The target is a DUF1579 domain-containing protein from Bacteroides: MKNLFLSTMIILSMLLGTSEMRAQTTEAQLNQVELLKQYFGTWKSDYKDTTYVFVMTAYGKGMQVNFKASTKGKVIWQCKQVWGYDKESDKILGMLLNRASSSTSFYVSWFISKNVNETIEYVVRNDGKLEKTNSQWKEDFKSRDMFIQSHMINNKTVSMRTFMRVK

The starting binder is a 120-residue nanobody: QVQLQESGGGLVQPGGSLRLSCTASESISSLLRVGWYRQISGKERELVARIYSIDGDTDYSDSVKGRFTITRDNTKNTVYLQMNSLKRGDTAVYYCNALQMISFSPIEIWGQGTQVTVSS

The site lies mostly on the target's β-strands. The nanobody's CDR3 loop covers an aromatic-rich surface that includes target Trp77, Tyr107 and Trp137, while CDR1 and CDR2 meet a more charged region around target Asp49, Lys72 and Lys74. Numbering runs sequentially along each chain, without an antibody scheme. All structures and binding effects here are computed, not measured, and may be mistaken.

## Variant 1: Phe104Trp/Ser105Gly

In the starting design, our first reference, binder Phe104 rests against target Leu96, Tyr107, Trp137 and Gln149. Its CDR3 neighbour Ser105 hydrogen-bonds to target Trp137 and touches His151. The variant is predicted to bind far worse and cannot be placed reliably on the target. A bulkier ring or a looser loop lacking the serine hydroxyl could be responsible.

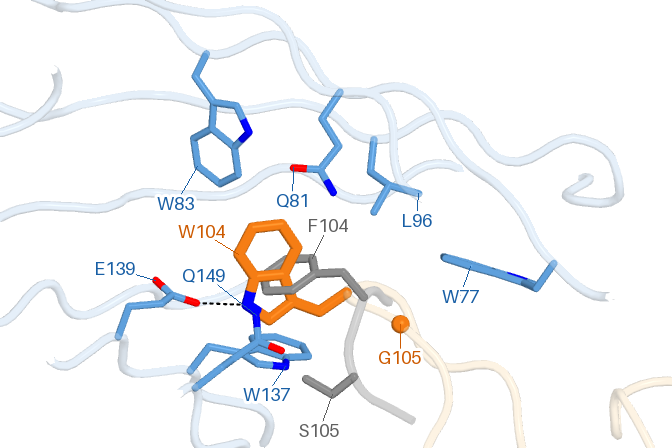
Phe104Trp/Ser105Gly near target Trp83, Leu96 and Trp137, with old side chains gray, new ones orange and target residues blue. Each close-up shows one of several predicted models, with close polar atoms joined by dashes; the text counts only contacts that most of the models share.

## Variant 2: Asp57Lys/Glu108Ala

Both binder acids form salt bridges: CDR2 Asp57 with target Lys74, and CDR3 Glu108 with target Lys48, alongside a hydrogen bond to Tyr47. Replacing them is predicted to be strongly deleterious. No dependable binding geometry emerges, perhaps because one mutation sets lysine against lysine while the other removes a polar anchor.

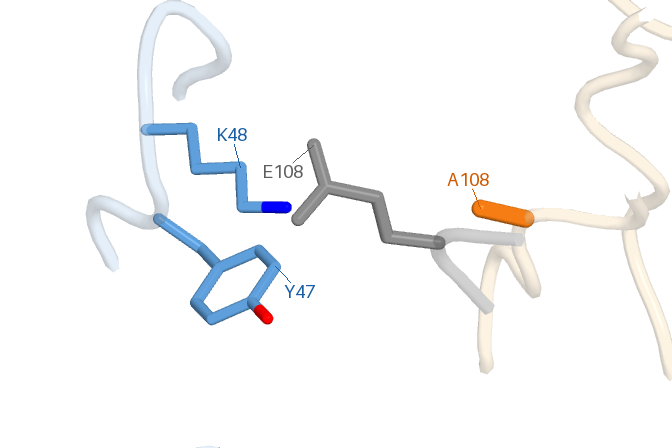
Glu108Ala beside target Tyr47 and Lys48.

## Variant 3: Phe104Arg/Pro106Ile

Binder Phe104 sits by target Tyr107 and Trp137, while Pro106 lies against target Tyr52 and Arg161, its backbone hydrogen-bonded to Ser159 and Arg161. This variant is predicted to bind far better and becomes the reference.

Arg104 lies against target Trp83, Tyr107 and Trp137 and forms a salt bridge with Glu139. Ile106 touches target Tyr52 and Phe67 and keeps the backbone bond to Arg161. Arginine plausibly suits a site that offers both aromatic faces and an acid, though either mutation could drive the gain.

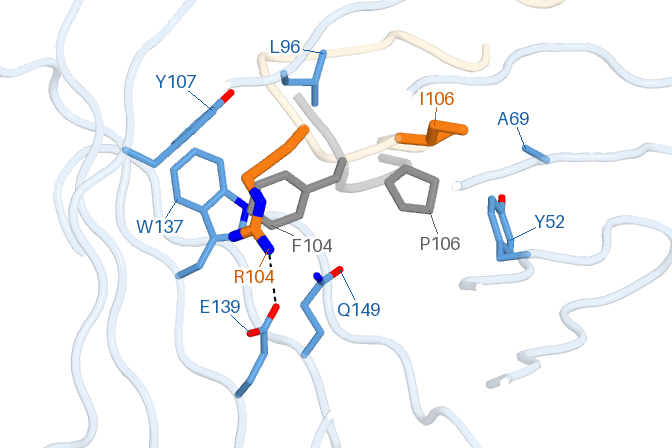
Phe104Arg/Pro106Ile among target Tyr52, Tyr107, Trp137 and Glu139.

## Variant 4: Met101Ser/Ser103Gly

In CDR3, Met101 leans on target Trp77, and Ser103 hydrogen-bonds to target Tyr107 and Glu121 while touching Trp137. The pair of mutations is predicted to be beneficial, and both carry forward. Ser101 still meets Trp77, Gly103 only grazes the target, and binder Ile107 gains contact with target His151. Smaller residues may let the loop settle better, outweighing the lost hydrogen bonds.

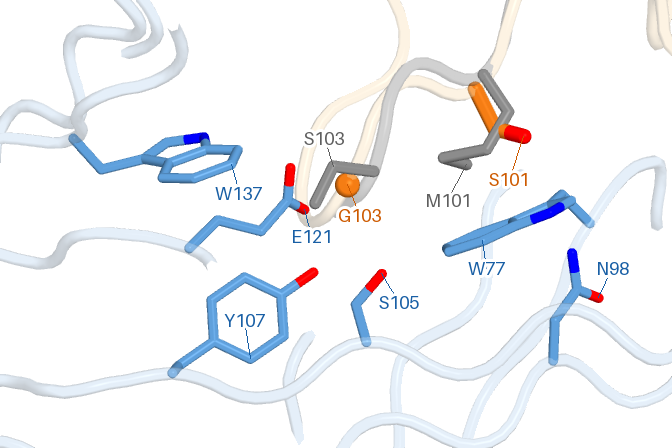
Met101Ser/Ser103Gly near target Trp77, Tyr107, Glu121 and Trp137.

## Variant 5: Ile54Thr/Gly103Lys

CDR2 Ile54 just brushes target Val75, and binder Gly103 sits lightly by target Tyr107, Glu121 and Trp137. Predicted binding is far worse, even though Thr54 reaches target Ile76 and Lys103 forms a salt bridge with Glu121. Binder Ile107 loses target His151, suggesting that the long lysine may displace the loop.

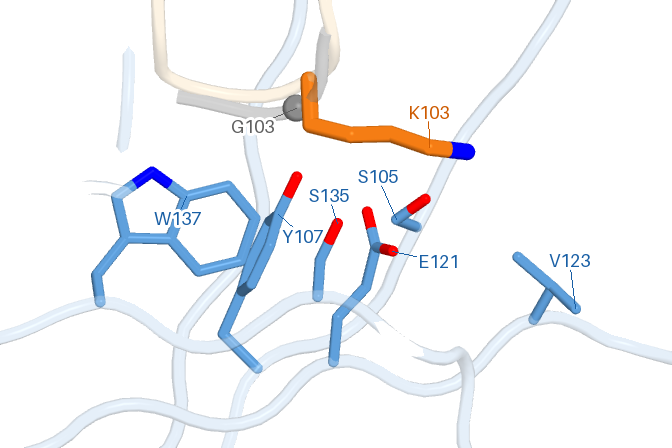
Gly103Lys beside target Tyr107, Glu121 and Trp137.

## Variant 6: Arg33Gly/Ile107Val

CDR1 Arg33 hydrogen-bonds to target Thr50 and Thr71, and CDR3 Ile107 covers target His151, Val158 and Ser159. Trimming both is predicted to be deleterious. Gly33 makes no lasting contact, and Val107 retains only Val158. Lost contact at either position could explain the drop.

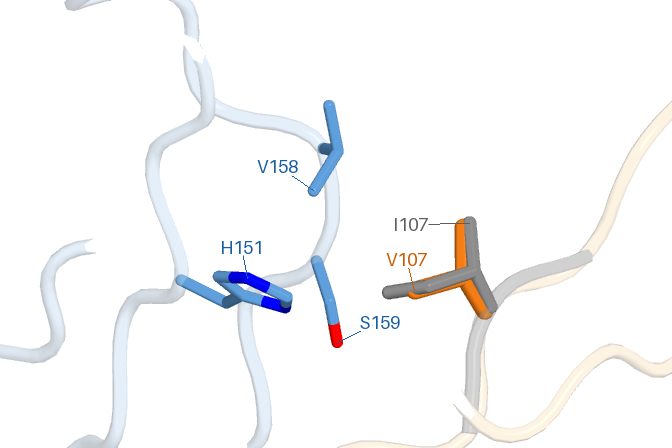
Ile107Val next to target His151, Val158 and Ser159.

## Variant 7: Leu99Phe/Glu108Leu

CDR3 Leu99 hardly reaches target Ile76, whereas binder Glu108 pairs with target Lys48. The variant is predicted to bind much worse, with no trustworthy model of the complex. Leucine cannot replace the salt bridge, and phenylalanine may crowd the base of the loop.

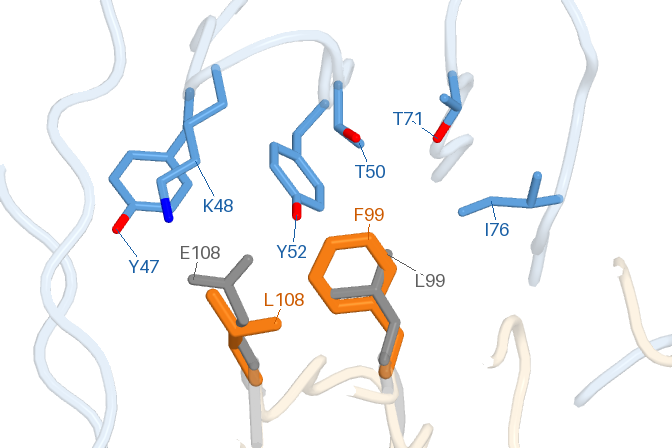
Leu99Phe/Glu108Leu laid onto the reference pose, near target Tyr47, Lys48 and Ile76.

## Variant 8: Ile106Glu

Binder Ile106 nestles against target Tyr52 and Trp77, with a backbone hydrogen bond to Arg161. With glutamate here, the nanobody is predicted to bind worse. Yet Glu106 keeps those contacts and adds a salt bridge to target Arg161, a hydrogen bond to Trp77 and contact with Phe67. Burying a charge among aromatic rings probably costs more than the new bonds return, and binder Ile107 also loses target His151.

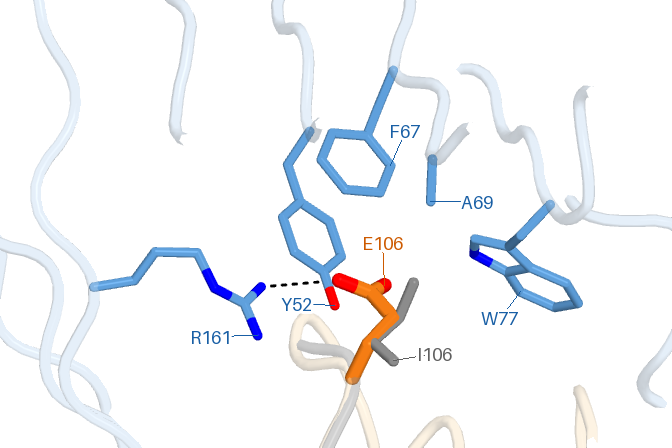
Ile106Glu among target Tyr52, Phe67, Trp77 and Arg161.

## Variant 9: Tyr52Gln/Glu108Pro

The binder's own Tyr52, in CDR2, lies across target Thr71, Lys74 and Ile76, while Glu108 bridges to target Lys48. The prediction is far worse binding, and the variant's position on the target is uncertain. Glutamine lacks the broad ring, and proline removes the charge while constraining the backbone, so either may contribute.

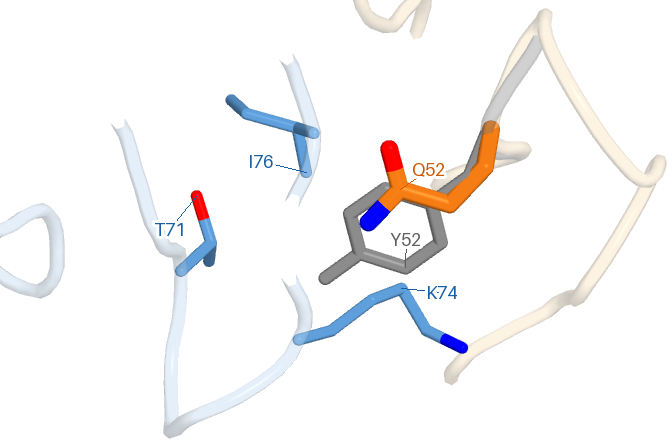
Tyr52Gln laid onto the reference pose, by target Thr71, Lys74 and Ile76.

## Variant 10: Leu99Ala

This mutation shortens binder Leu99, which only skims target Ile76. It is predicted to be strongly deleterious, leaving no reliable bound arrangement. So faint a contact does not explain the loss. The leucine may instead support the shape of CDR3.

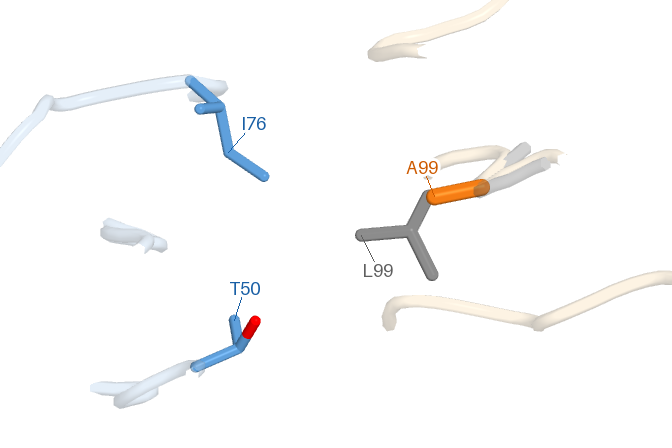
Leu99Ala laid onto the reference pose, near target Thr50 and Ile76.

## Variant 11: Leu99Lys/Ile107Phe

Binder Leu99 sits at the fringe of target Ile76, and Ile107 rests on target His151, Val158 and Ser159. The variant is predicted to bind far worse, and its contacts cannot be assigned with confidence. A charge at 99 might unsettle the loop, or a ring at 107 might not fit.

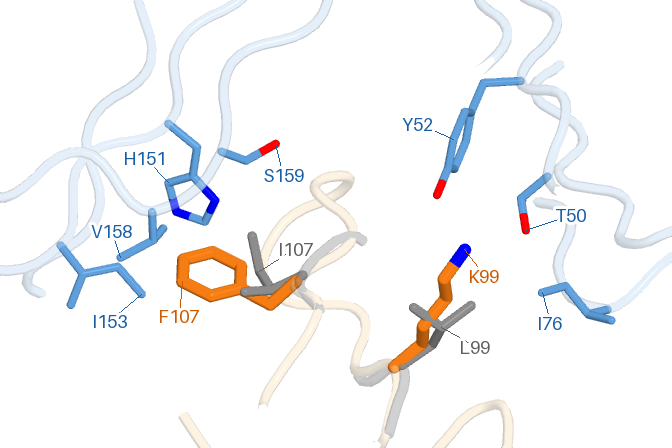
Leu99Lys/Ile107Phe laid onto the reference pose, near target Ile76, His151 and Val158.

## Variant 12: Arg33Thr

Binder Arg33 extends from CDR1 to hydrogen-bond with target Thr50 and Thr71. Threonine is predicted to be beneficial, making this the new reference. Thr33 and binder Leu32 now both contact target Ile76, and binder Asp55 presses against target Lys74, although CDR3 gives up some packing at target His151. A short, branched side chain may let CDR1 fit more snugly while supplying a surface that glycine lacks.

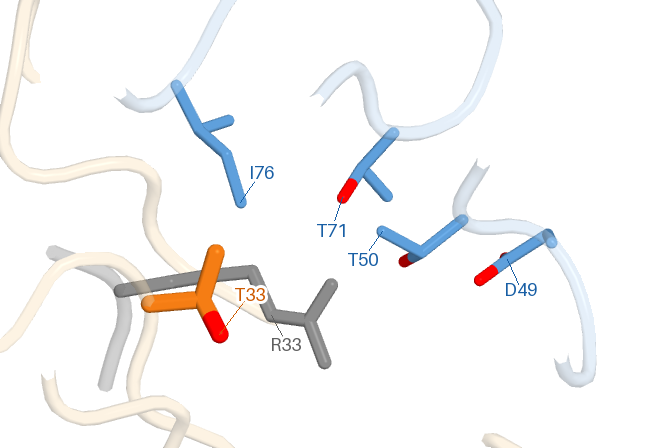
Arg33Thr among target Asp49, Thr50, Thr71 and Ile76.

## Variant 13: Gly103Asn/Ser105Pro

Binder Gly103 makes glancing contacts around target Tyr107 and Glu121, and Ser105 hydrogen-bonds to target Trp137 and His151. Together, the mutations are predicted to be highly deleterious, and no convincing complex results. Asparagine may need more room than is available, while proline removes the hydroxyl and stiffens the loop.

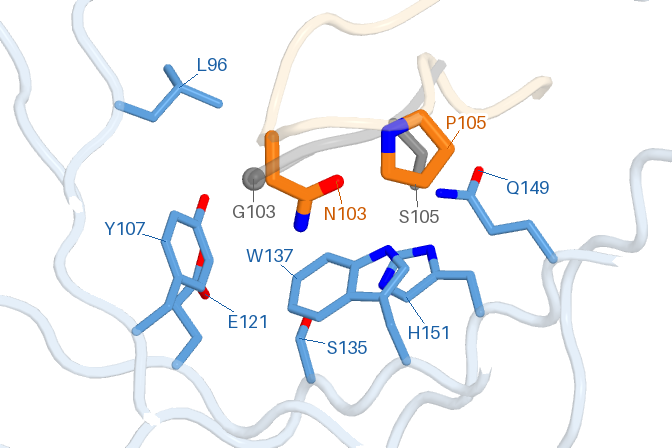
Gly103Asn/Ser105Pro laid onto the reference pose, near target Glu121, Trp137 and His151.

## Variant 14: Asp59Gln/Leu99Phe

CDR2 Asp59 forms a salt bridge with target Lys72 but also lies near the like-charged Asp49. Binder Leu99 lightly borders target Thr50, Tyr52, Thr71 and Ile76. This variant is predicted to bind much worse. Gln59 scarcely meets Lys72, Phe99 presses on Thr50, and binder Ser101 loses a hydrogen bond to target Trp77. The missing charge pair, a shifted CDR3 or both could be the cause.

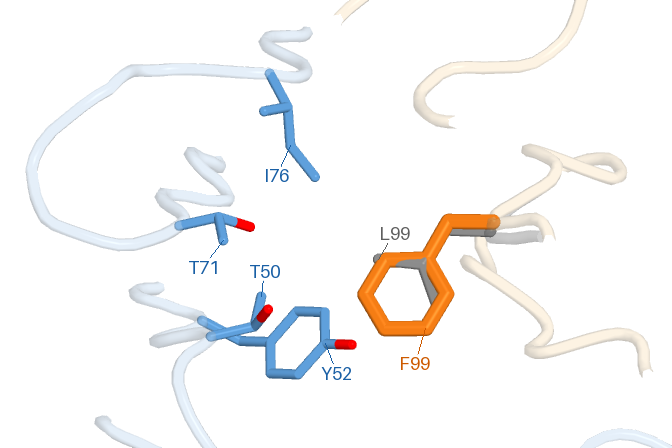
Leu99Phe beside target Thr50, Tyr52, Thr71 and Ile76.

## Variant 15: Leu99Val/Glu108Asn

Binder Leu99 has those same light contacts, and Glu108 bonds to target Tyr47 and Lys48. Binding is predicted to be worse. Val99 only brushes target Ile76, and Asn108 touches Tyr47 without the hydrogen bond or salt bridge. The penalty is smaller than for other variants at these positions, perhaps because valine stays aliphatic and asparagine stays polar.

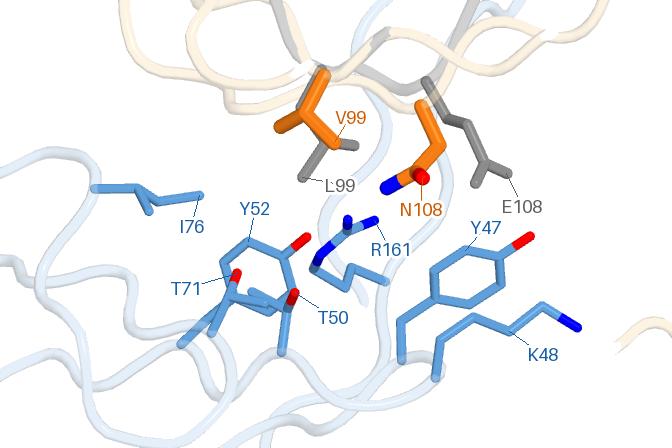
Leu99Val/Glu108Asn near target Tyr47, Lys48 and Ile76.

## Variant 16: Leu32Pro/Ser101Asp

CDR1 Leu32 lies against target Ile76 and Trp77, and binder Ser101 both touches and hydrogen-bonds to that tryptophan. The combination is predicted to be strongly deleterious. These contacts survive, and Asp101 adds a hydrogen bond to target Asn98, but binder Thr33 loses Ile76. Proline may distort CDR1, or the aspartate may be costly to bury.

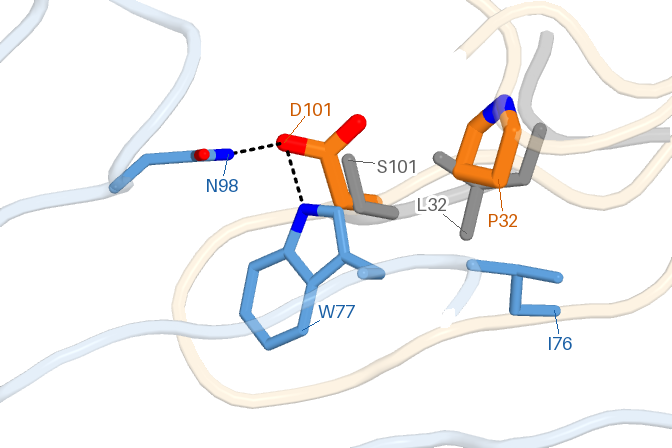
Leu32Pro/Ser101Asp beside target Ile76, Trp77 and Asn98.

## Variant 17: Asp57Gly

Binder Asp57 forms a salt bridge with target Lys74. Removing its side chain is predicted to be neutral, and the reference stays. Gly57 has little contact with the lysine, but binder Asp55 also pairs with it and may be enough. The loss in variant 2 therefore more likely reflects the charge reversal or Glu108Ala than this bridge alone.

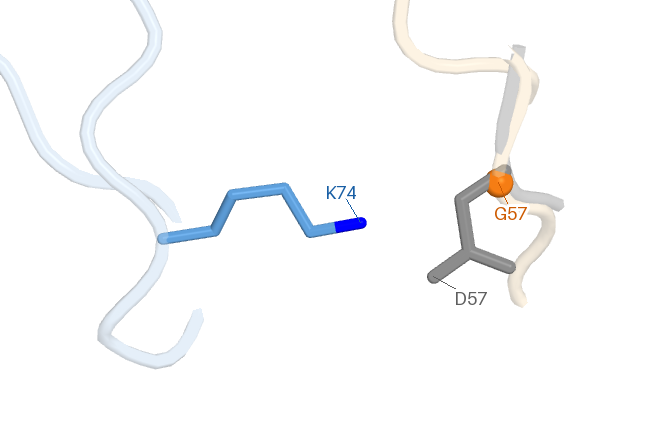
Asp57Gly next to target Lys74.

## What the target wants

The best design is variant 12, which carries Arg33Thr/Met101Ser/Ser103Gly/Phe104Arg/Pro106Ile. It is predicted to bind far better than the start, with a confidently modelled interface.

Its sequence is: QVQLQESGGGLVQPGGSLRLSCTASESISSLLTVGWYRQISGKERELVARIYSIDGDTDYSDSVKGRFTITRDNTKNTVYLQMNSLKRGDTAVYYCNALQSIGRSIIEIWGQGTQVTVSS

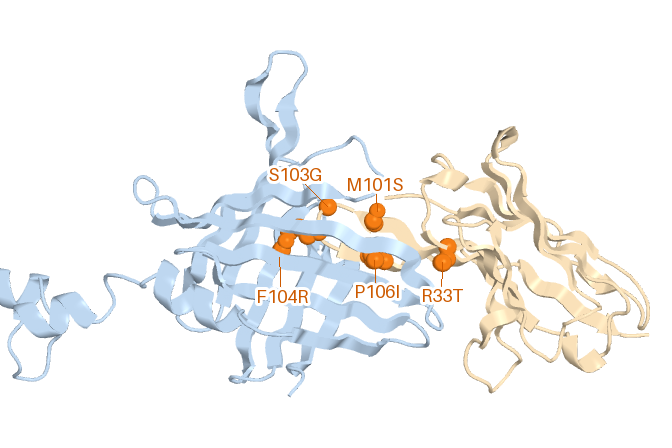
The final complex, with the target pale blue, the binder pale orange and side chains that differ from the start as orange spheres.

The predictions favor an interface carried mainly by CDR3. At binder 104 they favor arginine, which lies among the target's aromatic rings and reaches Glu139, together with a hydrophobic residue at 106 against target Tyr52 and Trp77. Around these, they favor small residues at 101 and 103, serine at 105, isoleucine at 107, and glutamate at 108 facing target Tyr47 and Lys48. Most of these preferences come from paired mutations, so individual credit is uncertain. Leu99 appears worth keeping despite its faint contacts, since every variant that replaces it is predicted to bind worse.

In the other loops, the favored arrangement gathers binder Leu32, Thr33 and Tyr52 around target Ile76, with acids at 55 and 59 facing target Lys74 and Lys72. The acid at 57 looks dispensable.

The predictions argue against larger residues at binder 103, an acid at 106 and, more tentatively, new prolines in the contact loops or loss of the charge at 108. An added salt bridge is not enough by itself: the charged side chain apparently must also suit the space and the aromatic surface around it.